Side-chain swaps in a minibinder against a Pseudomonas CDI immunity protein

A loop aspartate stands out among the aromatic rings of the binding site on this target, a CDI immunity protein domain-containing protein from Pseudomonas. A 91-residue minibinder meets the site mainly through its first and fourth helices. All structures and binding effects described here are inferred by computation, not observed.

Target sequence: MKWGKLPGDDRDLLFWVLWFAIQCYSDVSLEKLLKRFFTHGSGLLGDPGWEFEFLRNEVGYESYDFSADVDFSGIEPAHMNYSAEIVREALKDSLLALADKEPTKADEVAGLIIKYGL

Starting binder: SNHKRISVSVLFTIVARVALKRGPGPVDRDEALRQVREAFRKSGISDADIEAYVDIGVDALNKYRGRLDDPAVRRKAFVELVLRTREFQRQ

Predicted structure:
Amino acid sequence: MKWGKLPGDDRDLLFWVLWFAIQCYSDVSLEKLLKRFFTHGSGLLGDPGWEFEFLRNEVGYESYDFSADVDFSGIEPAHMNYSAEIVREALKDSLLALADKEPTKADEVAGLIIKYGL
Amino acid sequence: SNHKRISVSVLFTIVARVALKRGPGPVDRDEALRQVREAFRKSGISDADIEAYVDIGVDALNKYRGRLDDPAVRRKAFVELVLRTREFQRQ
Repeated sequence: MKWGKLPGDDRDLLFWVLWFAIQCYSDVSLEKLLKRFFTHGSGLLGDPGWEFEFLRNEVGYESYDFSADVDFSGIEPAHMNYSAEIVREALKDSLLALADKEPTKADEVAGLIIKYGL
Repeated sequence: SNHKRISVSVLFTIVARVALKRGPGPVDRDEALRQVREAFRKSGISDADIEAYVDIGVDALNKYRGRLDDPAVRRKAFVELVLRTREFQRQ
């Protein structure tokens, strides 16, 4: 998957938000970003109005809420809940696309994929 | 070393509005610069950085002039603006 490209299906919102979330931390620490994806009740928000939150219900089912401002994304619905399996697959794909675009990040990405079991 | 961040949503909104008035013509850089300077007057972003951000926005929207009525085209222009402003911020 090319960096900044959308798949053209119901995962478009997911990849739109991941693109901004990863951009926010790519200069500093991708590990800090990943902690937000794996710490229950954690999340991120930013310009232009994207957000995610990691959720865990009373029986331990894990999922993520994703949202983005449709005025910039052009994506409807503007809010979706995704299973942790779907999010983790998309996160891996997005990190690999980053490593392809920025080869200096490749070792860091590979190490984080192993560390977090992606 | 890093340049101060700018709101990409506000920058794009202004430059795209200016660009839409021109249809297929080139973006009015002087008008875009005037409006962006006013919008970010109290931001603490330097005058030089404001000009650089406006130039990024103008160049991004000029690539798609004449097609900005199409939401898919506007999204492409916005994505290009985001990428280029982030590259500038990392210098």

Each mutant is made from, and compared with, the parent, meaning the best design so far. Residues belong to the binder unless marked as the target's.

Val8→Ser, at the start of helix 1, scores below the starting design. Val8 hydrogen-bonds through backbone to target Asp47. Serine could in principle do the same, but the mutant cannot be placed reliably on the target, so the cause is unclear.

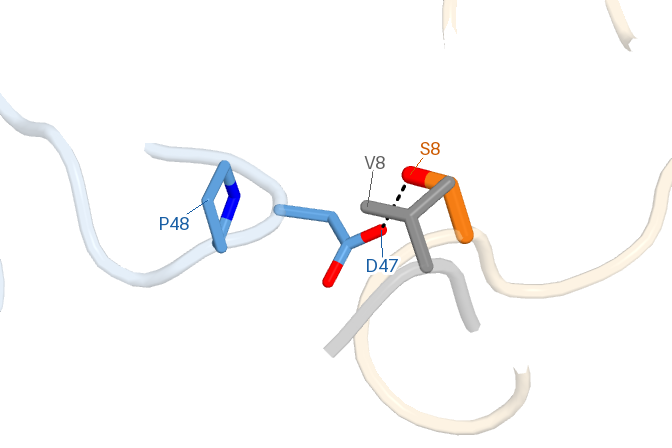
Val8→Ser, with the old side chain gray, the new one orange, and target Asp47 and Pro48 blue. Dashes in these pictures mark polar contacts in a single prediction; the description keeps to bonds found in a majority of the models.

Val8→Trp is predicted to stabilize the complex greatly. The backbone bond remains, and the large indole now lies against target Phe20, Cys24, Tyr25 and Asp47, probably covering a largely nonpolar patch that valine cannot reach. This mutant becomes the parent.

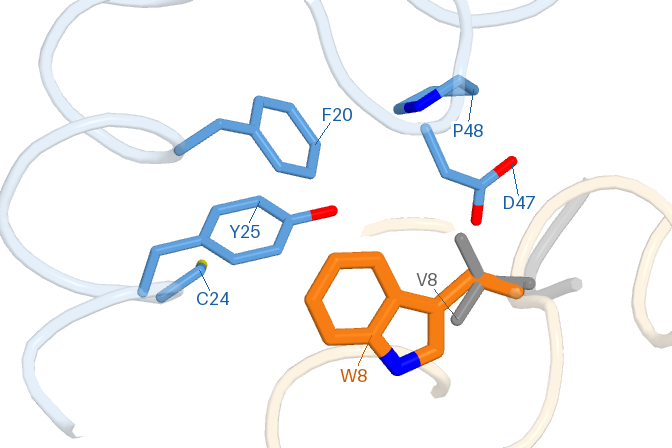
Val8→Trp with target Phe20, Cys24, Tyr25 and Asp47.

Arg75→Ile, in helix 4, scores far below the parent. Arginine rests against target Trp16 and Ser73, whereas isoleucine touches target Gly4, Leu6, Trp16 and Trp19. The binder shifts: Thr13 reaches target Phe72, but Trp8 loses target Phe20, Tyr25 and the backbone bond to Asp47. New local packing seems to come at the expense of helix 1.

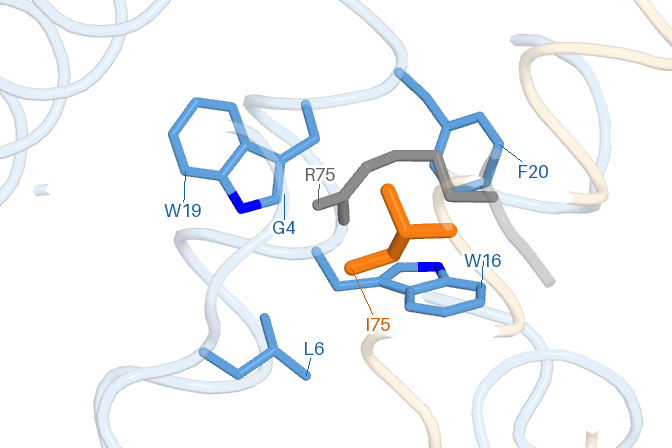
Arg75→Ile near target Leu6, Trp16 and Trp19, with the old binder overlaid on the new pose.

With Phe78→Tyr/Arg90→Lys, both in helix 4, predicted binding is sharply reduced. Tyrosine keeps phenylalanine's contacts with target Trp16, Phe20, Pro48 and Phe72. Arg90 forms a salt bridge with target Glu102, near the like charge of target Lys101, while lysine here finds no lasting partner. This mutant alone cannot apportion the loss.

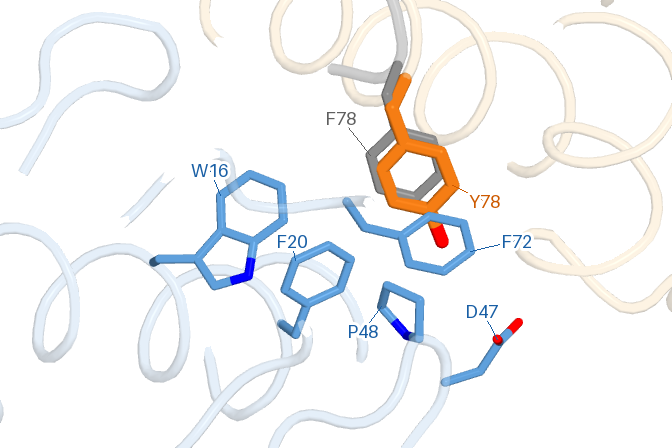
Phe78→Tyr among target Trp16, Phe20, Pro48 and Phe72.

Trp8→Tyr is predicted to be very damaging. Tyrosine retains the contacts with target Asp47 but gives up target Phe20, Cys24 and Tyr25. Being aromatic is apparently insufficient, and the patch may need the broader double ring.

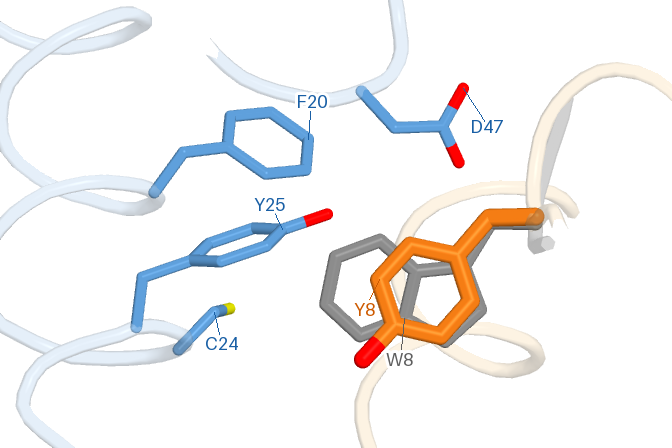
Trp8→Tyr beside target Phe20, Cys24, Tyr25 and Asp47.

Val79→Tyr/Arg90→Tyr is predicted to destabilize the complex strongly. Position 79, also in helix 4, trades packing against target Trp16 for a hydrogen bond to it and contact with target Trp19. Tyr90 only grazes target Asp27, the salt bridge is gone, and Arg75 leaves target Trp16. Crowding, lost charge or both could be responsible.

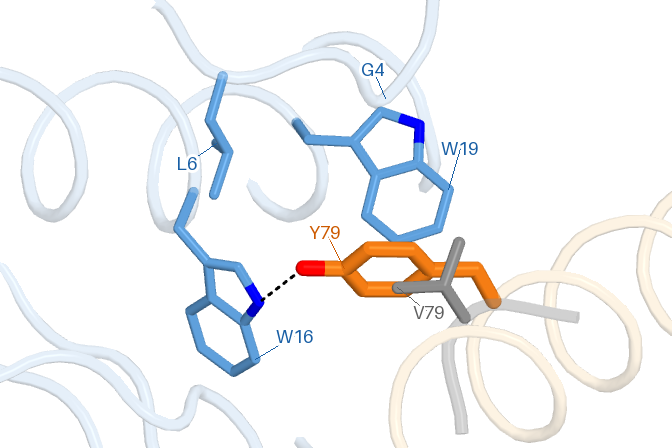
Val79→Tyr with target Leu6, Trp16 and Trp19.

Arg90→Pro reduces predicted binding. The salt bridge to target Glu102 disappears with nothing in its place, and Trp8 loses target Tyr25. Proline lacks both a charge and a backbone amide hydrogen, so it may also fray the end of the helix.

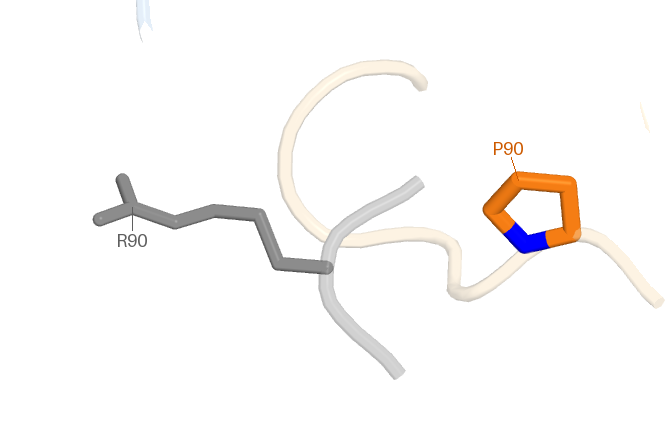
Arg90→Pro, with the old binder overlaid on the new pose and no target residue near enough to draw.

Arg90→Lys is predicted to be tolerated, scoring about level with the parent, which is retained. This time lysine keeps the salt bridge to target Glu102, suggesting that positive charge matters more here than arginine's particular shape.

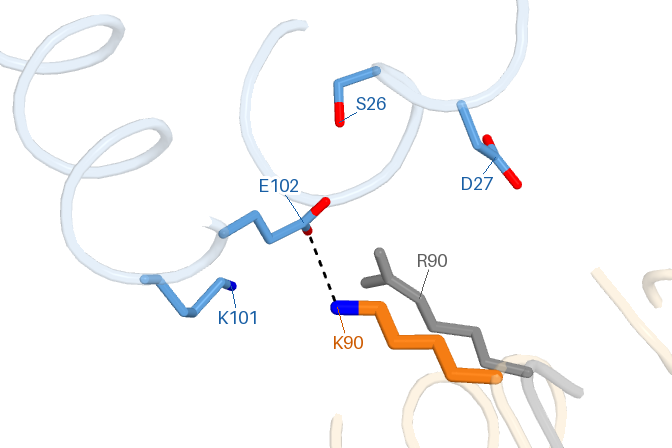
Arg90→Lys near target Asp27, Lys101 and Glu102.

Arg5→Tyr/Arg75→Trp scores far below the parent. Arg5, in the loop before helix 1, normally lies against target Tyr25, and Arg75 against target Trp16 and Ser73. The mutant yields no dependable arrangement of the two proteins, so neither ring can be singled out.

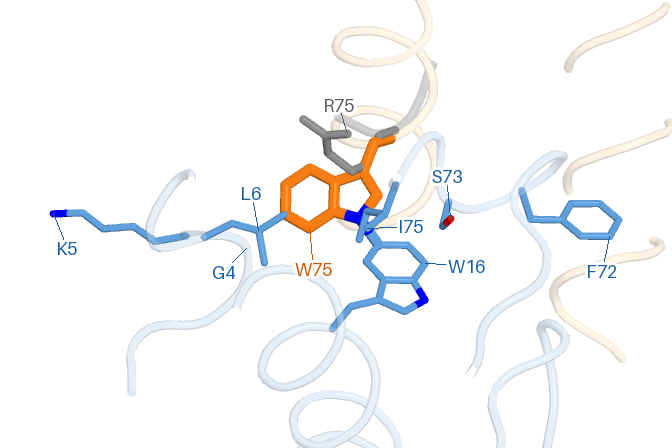
Arg75→Trp with target Leu6, Trp16, Phe72 and Ser73.

For Arg75→Leu, predicted binding is greatly reduced. Leucine keeps target Trp16 but not Ser73, and the binder moves, parting Phe12 from target Phe72 and Val79 from target Trp16. Like isoleucine, it seems unable to hold the orientation that the longer, polar-tipped arginine supports.

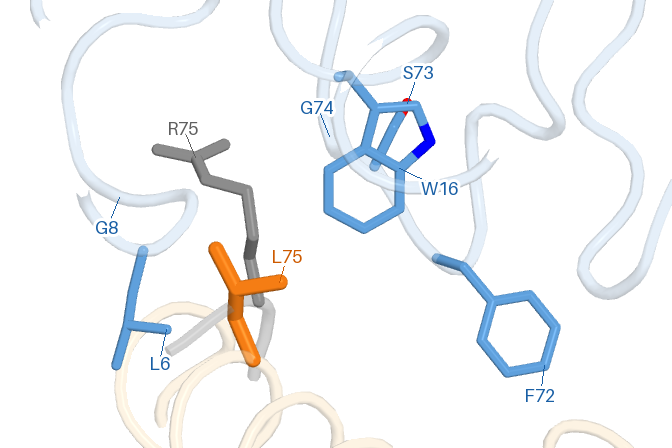
Arg75→Leu beside target Leu6, Trp16 and Ser73.

Trp8→Lys is predicted to destabilize the complex severely. No trustworthy placement emerges, so the new contacts are unknown. A flexible, charged chain is plausibly a poor substitute for an indole against target Phe20, Cys24 and Tyr25.

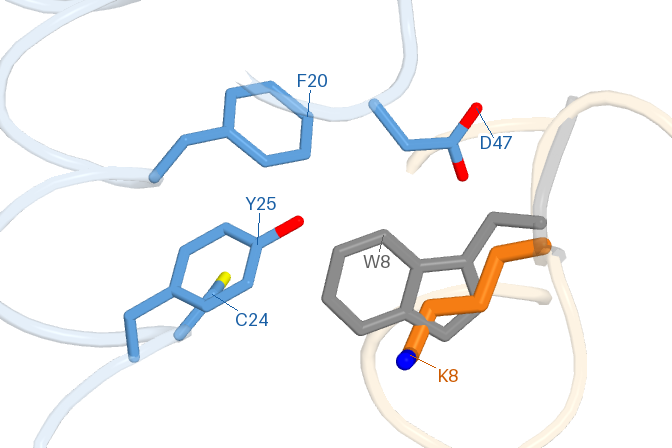
Trp8→Lys near target Phe20, Cys24 and Tyr25, with the mutant overlaid on the earlier design's pose.

Phe78→Tyr on its own scores far below the parent. The ring still touches target Trp16, Phe20, Pro48 and Phe72, while Arg86 comes close to the like charge of target Lys101. Burying a hydroxyl among nonpolar neighbors is a likely cost. This swap could well account for the earlier Phe78→Tyr/Arg90→Lys result.

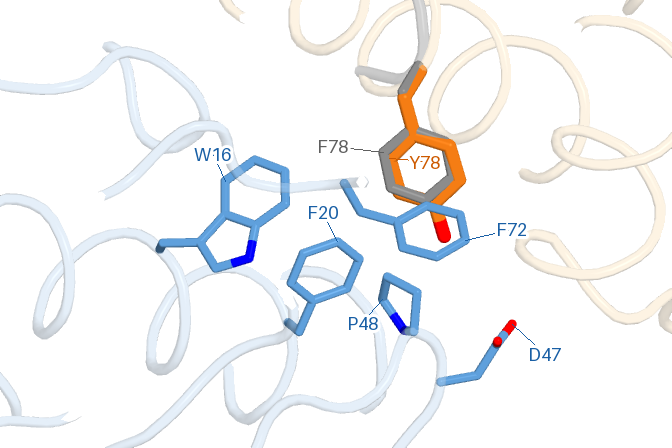
Phe78→Tyr with target Trp16, Phe20, Pro48 and Phe72.

Ser9→Gly, in helix 1, is predicted to be advantageous. Glycine keeps the backbone bond to target Asp47 but gives up serine's additional hydrogen bond to it, along with packing against target Pro48 and Phe72. These losses do not explain the gain, though the backbone may sit more comfortably without a side chain. The new parent carries Trp8 and Gly9.

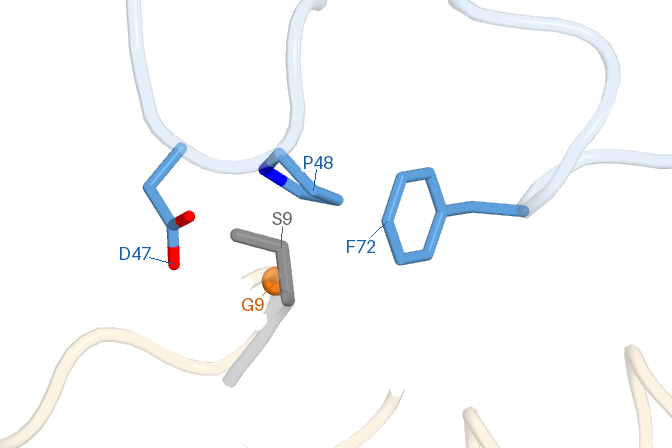
Ser9→Gly beside target Asp47, Pro48 and Phe72.

With Leu20→Lys/Phe78→Ile, predicted binding is improved. Position 20, in helix 1, has no persistent target contact before or after. Ile78 keeps target Pro48 and Phe72 while releasing target Trp16 and Phe20. Meanwhile Trp8 picks up packing against target Asp47, and Arg74 bonds to the backbone of target Asp71. A smaller nonpolar residue may let its neighbors settle, but neither swap is tested alone. Both pass into the parent.

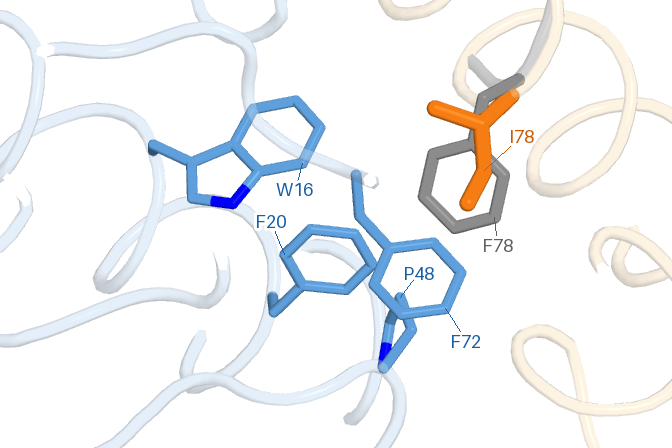
Phe78→Ile among target Trp16, Phe20, Pro48 and Phe72.

Trp8→Val/Gly9→Ser is predicted to be highly damaging. Serine recovers its former contacts, but valine keeps only the backbone bond to target Asp47. Arg5 loses target Tyr25, and Arg86 and Arg90 lose their salt bridges to target Glu102. New contacts, Ile78 with target Trp16 and Arg86 with target Asp27, evidently do not compensate.

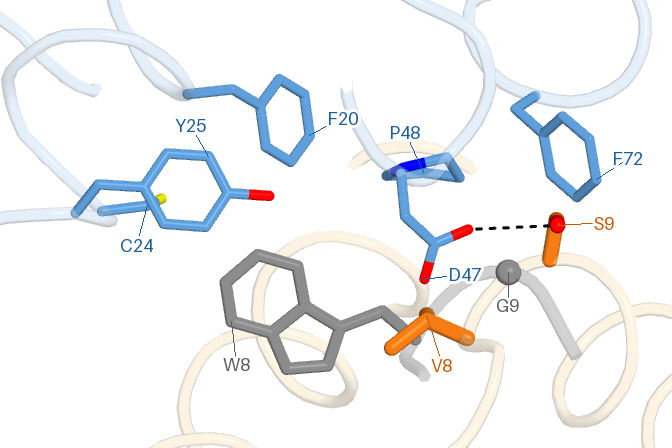
Trp8→Val/Gly9→Ser with target Phe20, Tyr25, Asp47 and Phe72.

Arg75→Ile/Gln89→Arg scores far below the parent. There, Arg75 lies against target Leu6 and Trp16 and bonds to the backbone of target Ser73, while Gln89, late in helix 4, just brushes target Asp27. The mutant's position on the target is uncertain. The earlier isoleucine result casts suspicion on position 75, but the effect of Arg89 is unknown.

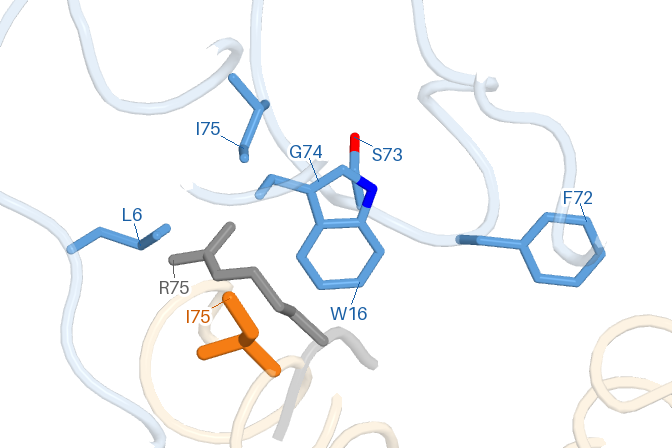
Arg75→Ile near target Leu6, Trp16 and Ser73.

Arg75→Ala is predicted to destabilize the complex greatly. The mutant cannot be docked with confidence. A methyl group presumably replaces neither arginine's packing against target Leu6 and Trp16 nor its hydrogen bond to target Ser73.

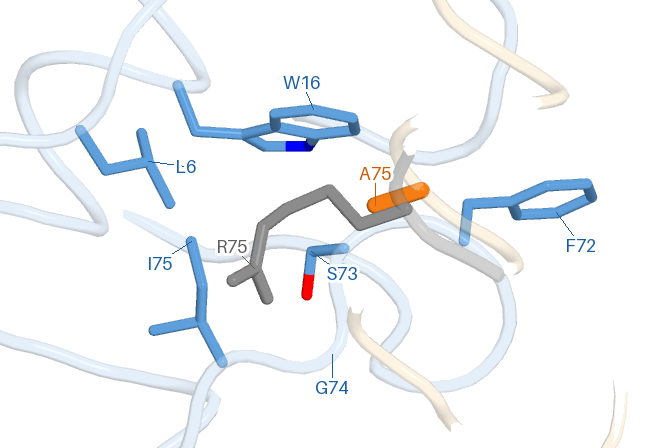
Arg75→Ala near target Leu6, Trp16 and Ser73, with the mutant overlaid on the earlier design's pose.

Trp8→Val alone reduces predicted binding. The backbone bond to target Asp47 survives, but the indole's packing goes, as do Arg5's contact with target Tyr25 and the bridges from Arg86 and Arg90 to target Glu102. The drop is smaller than with Gly9→Ser included, consistent with glycine making its own contribution.

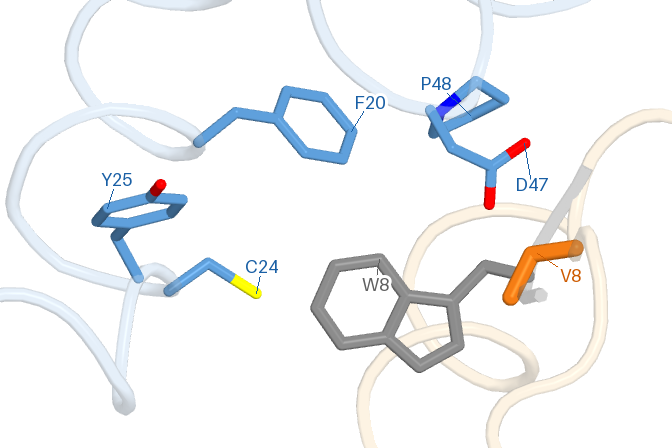
Trp8→Val beside target Phe20, Cys24, Tyr25 and Asp47.

The highest-ranked design is Val8→Trp/Ser9→Gly/Leu20→Lys/Phe78→Ile. It scores far above the starting binder, and its interface is modelled with confidence.

Final binder: SNHKRISWGVLFTIVARVAKKRGPGPVDRDEALRQVREAFRKSGISDADIEAYVDIGVDALNKYRGRLDDPAVRRKAIVELVLRTREFQRQ

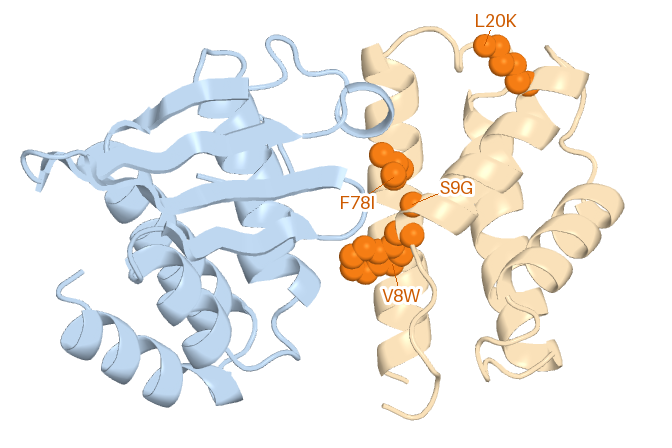
The whole final complex, with the target pale blue, the binder pale orange and side chains that differ from the start as orange spheres.

In helix 1, the predictions favor tryptophan at position 8, spread over target Phe20, Cys24 and Tyr25, and glycine over serine at 9. Both join Ser7 in hydrogen-bonding to target Asp47, flanked by Arg5 on target Tyr25 and Phe12 on target Phe72.

In helix 4, they favor arginine at 75, which combines packing on target Trp16 with a bond to the backbone of target Ser73, and a nonpolar residue at 78, with isoleucine tested only alongside Lys20. Val79, Val82 and Leu83 cover the aromatic surface around target Trp19. Arg86 and a positive charge at 90, where lysine also serves, pair with target Glu102. The predictions argue against smaller or charged residues at 8, aliphatic replacements at 75, tyrosine at 78 and proline at 90.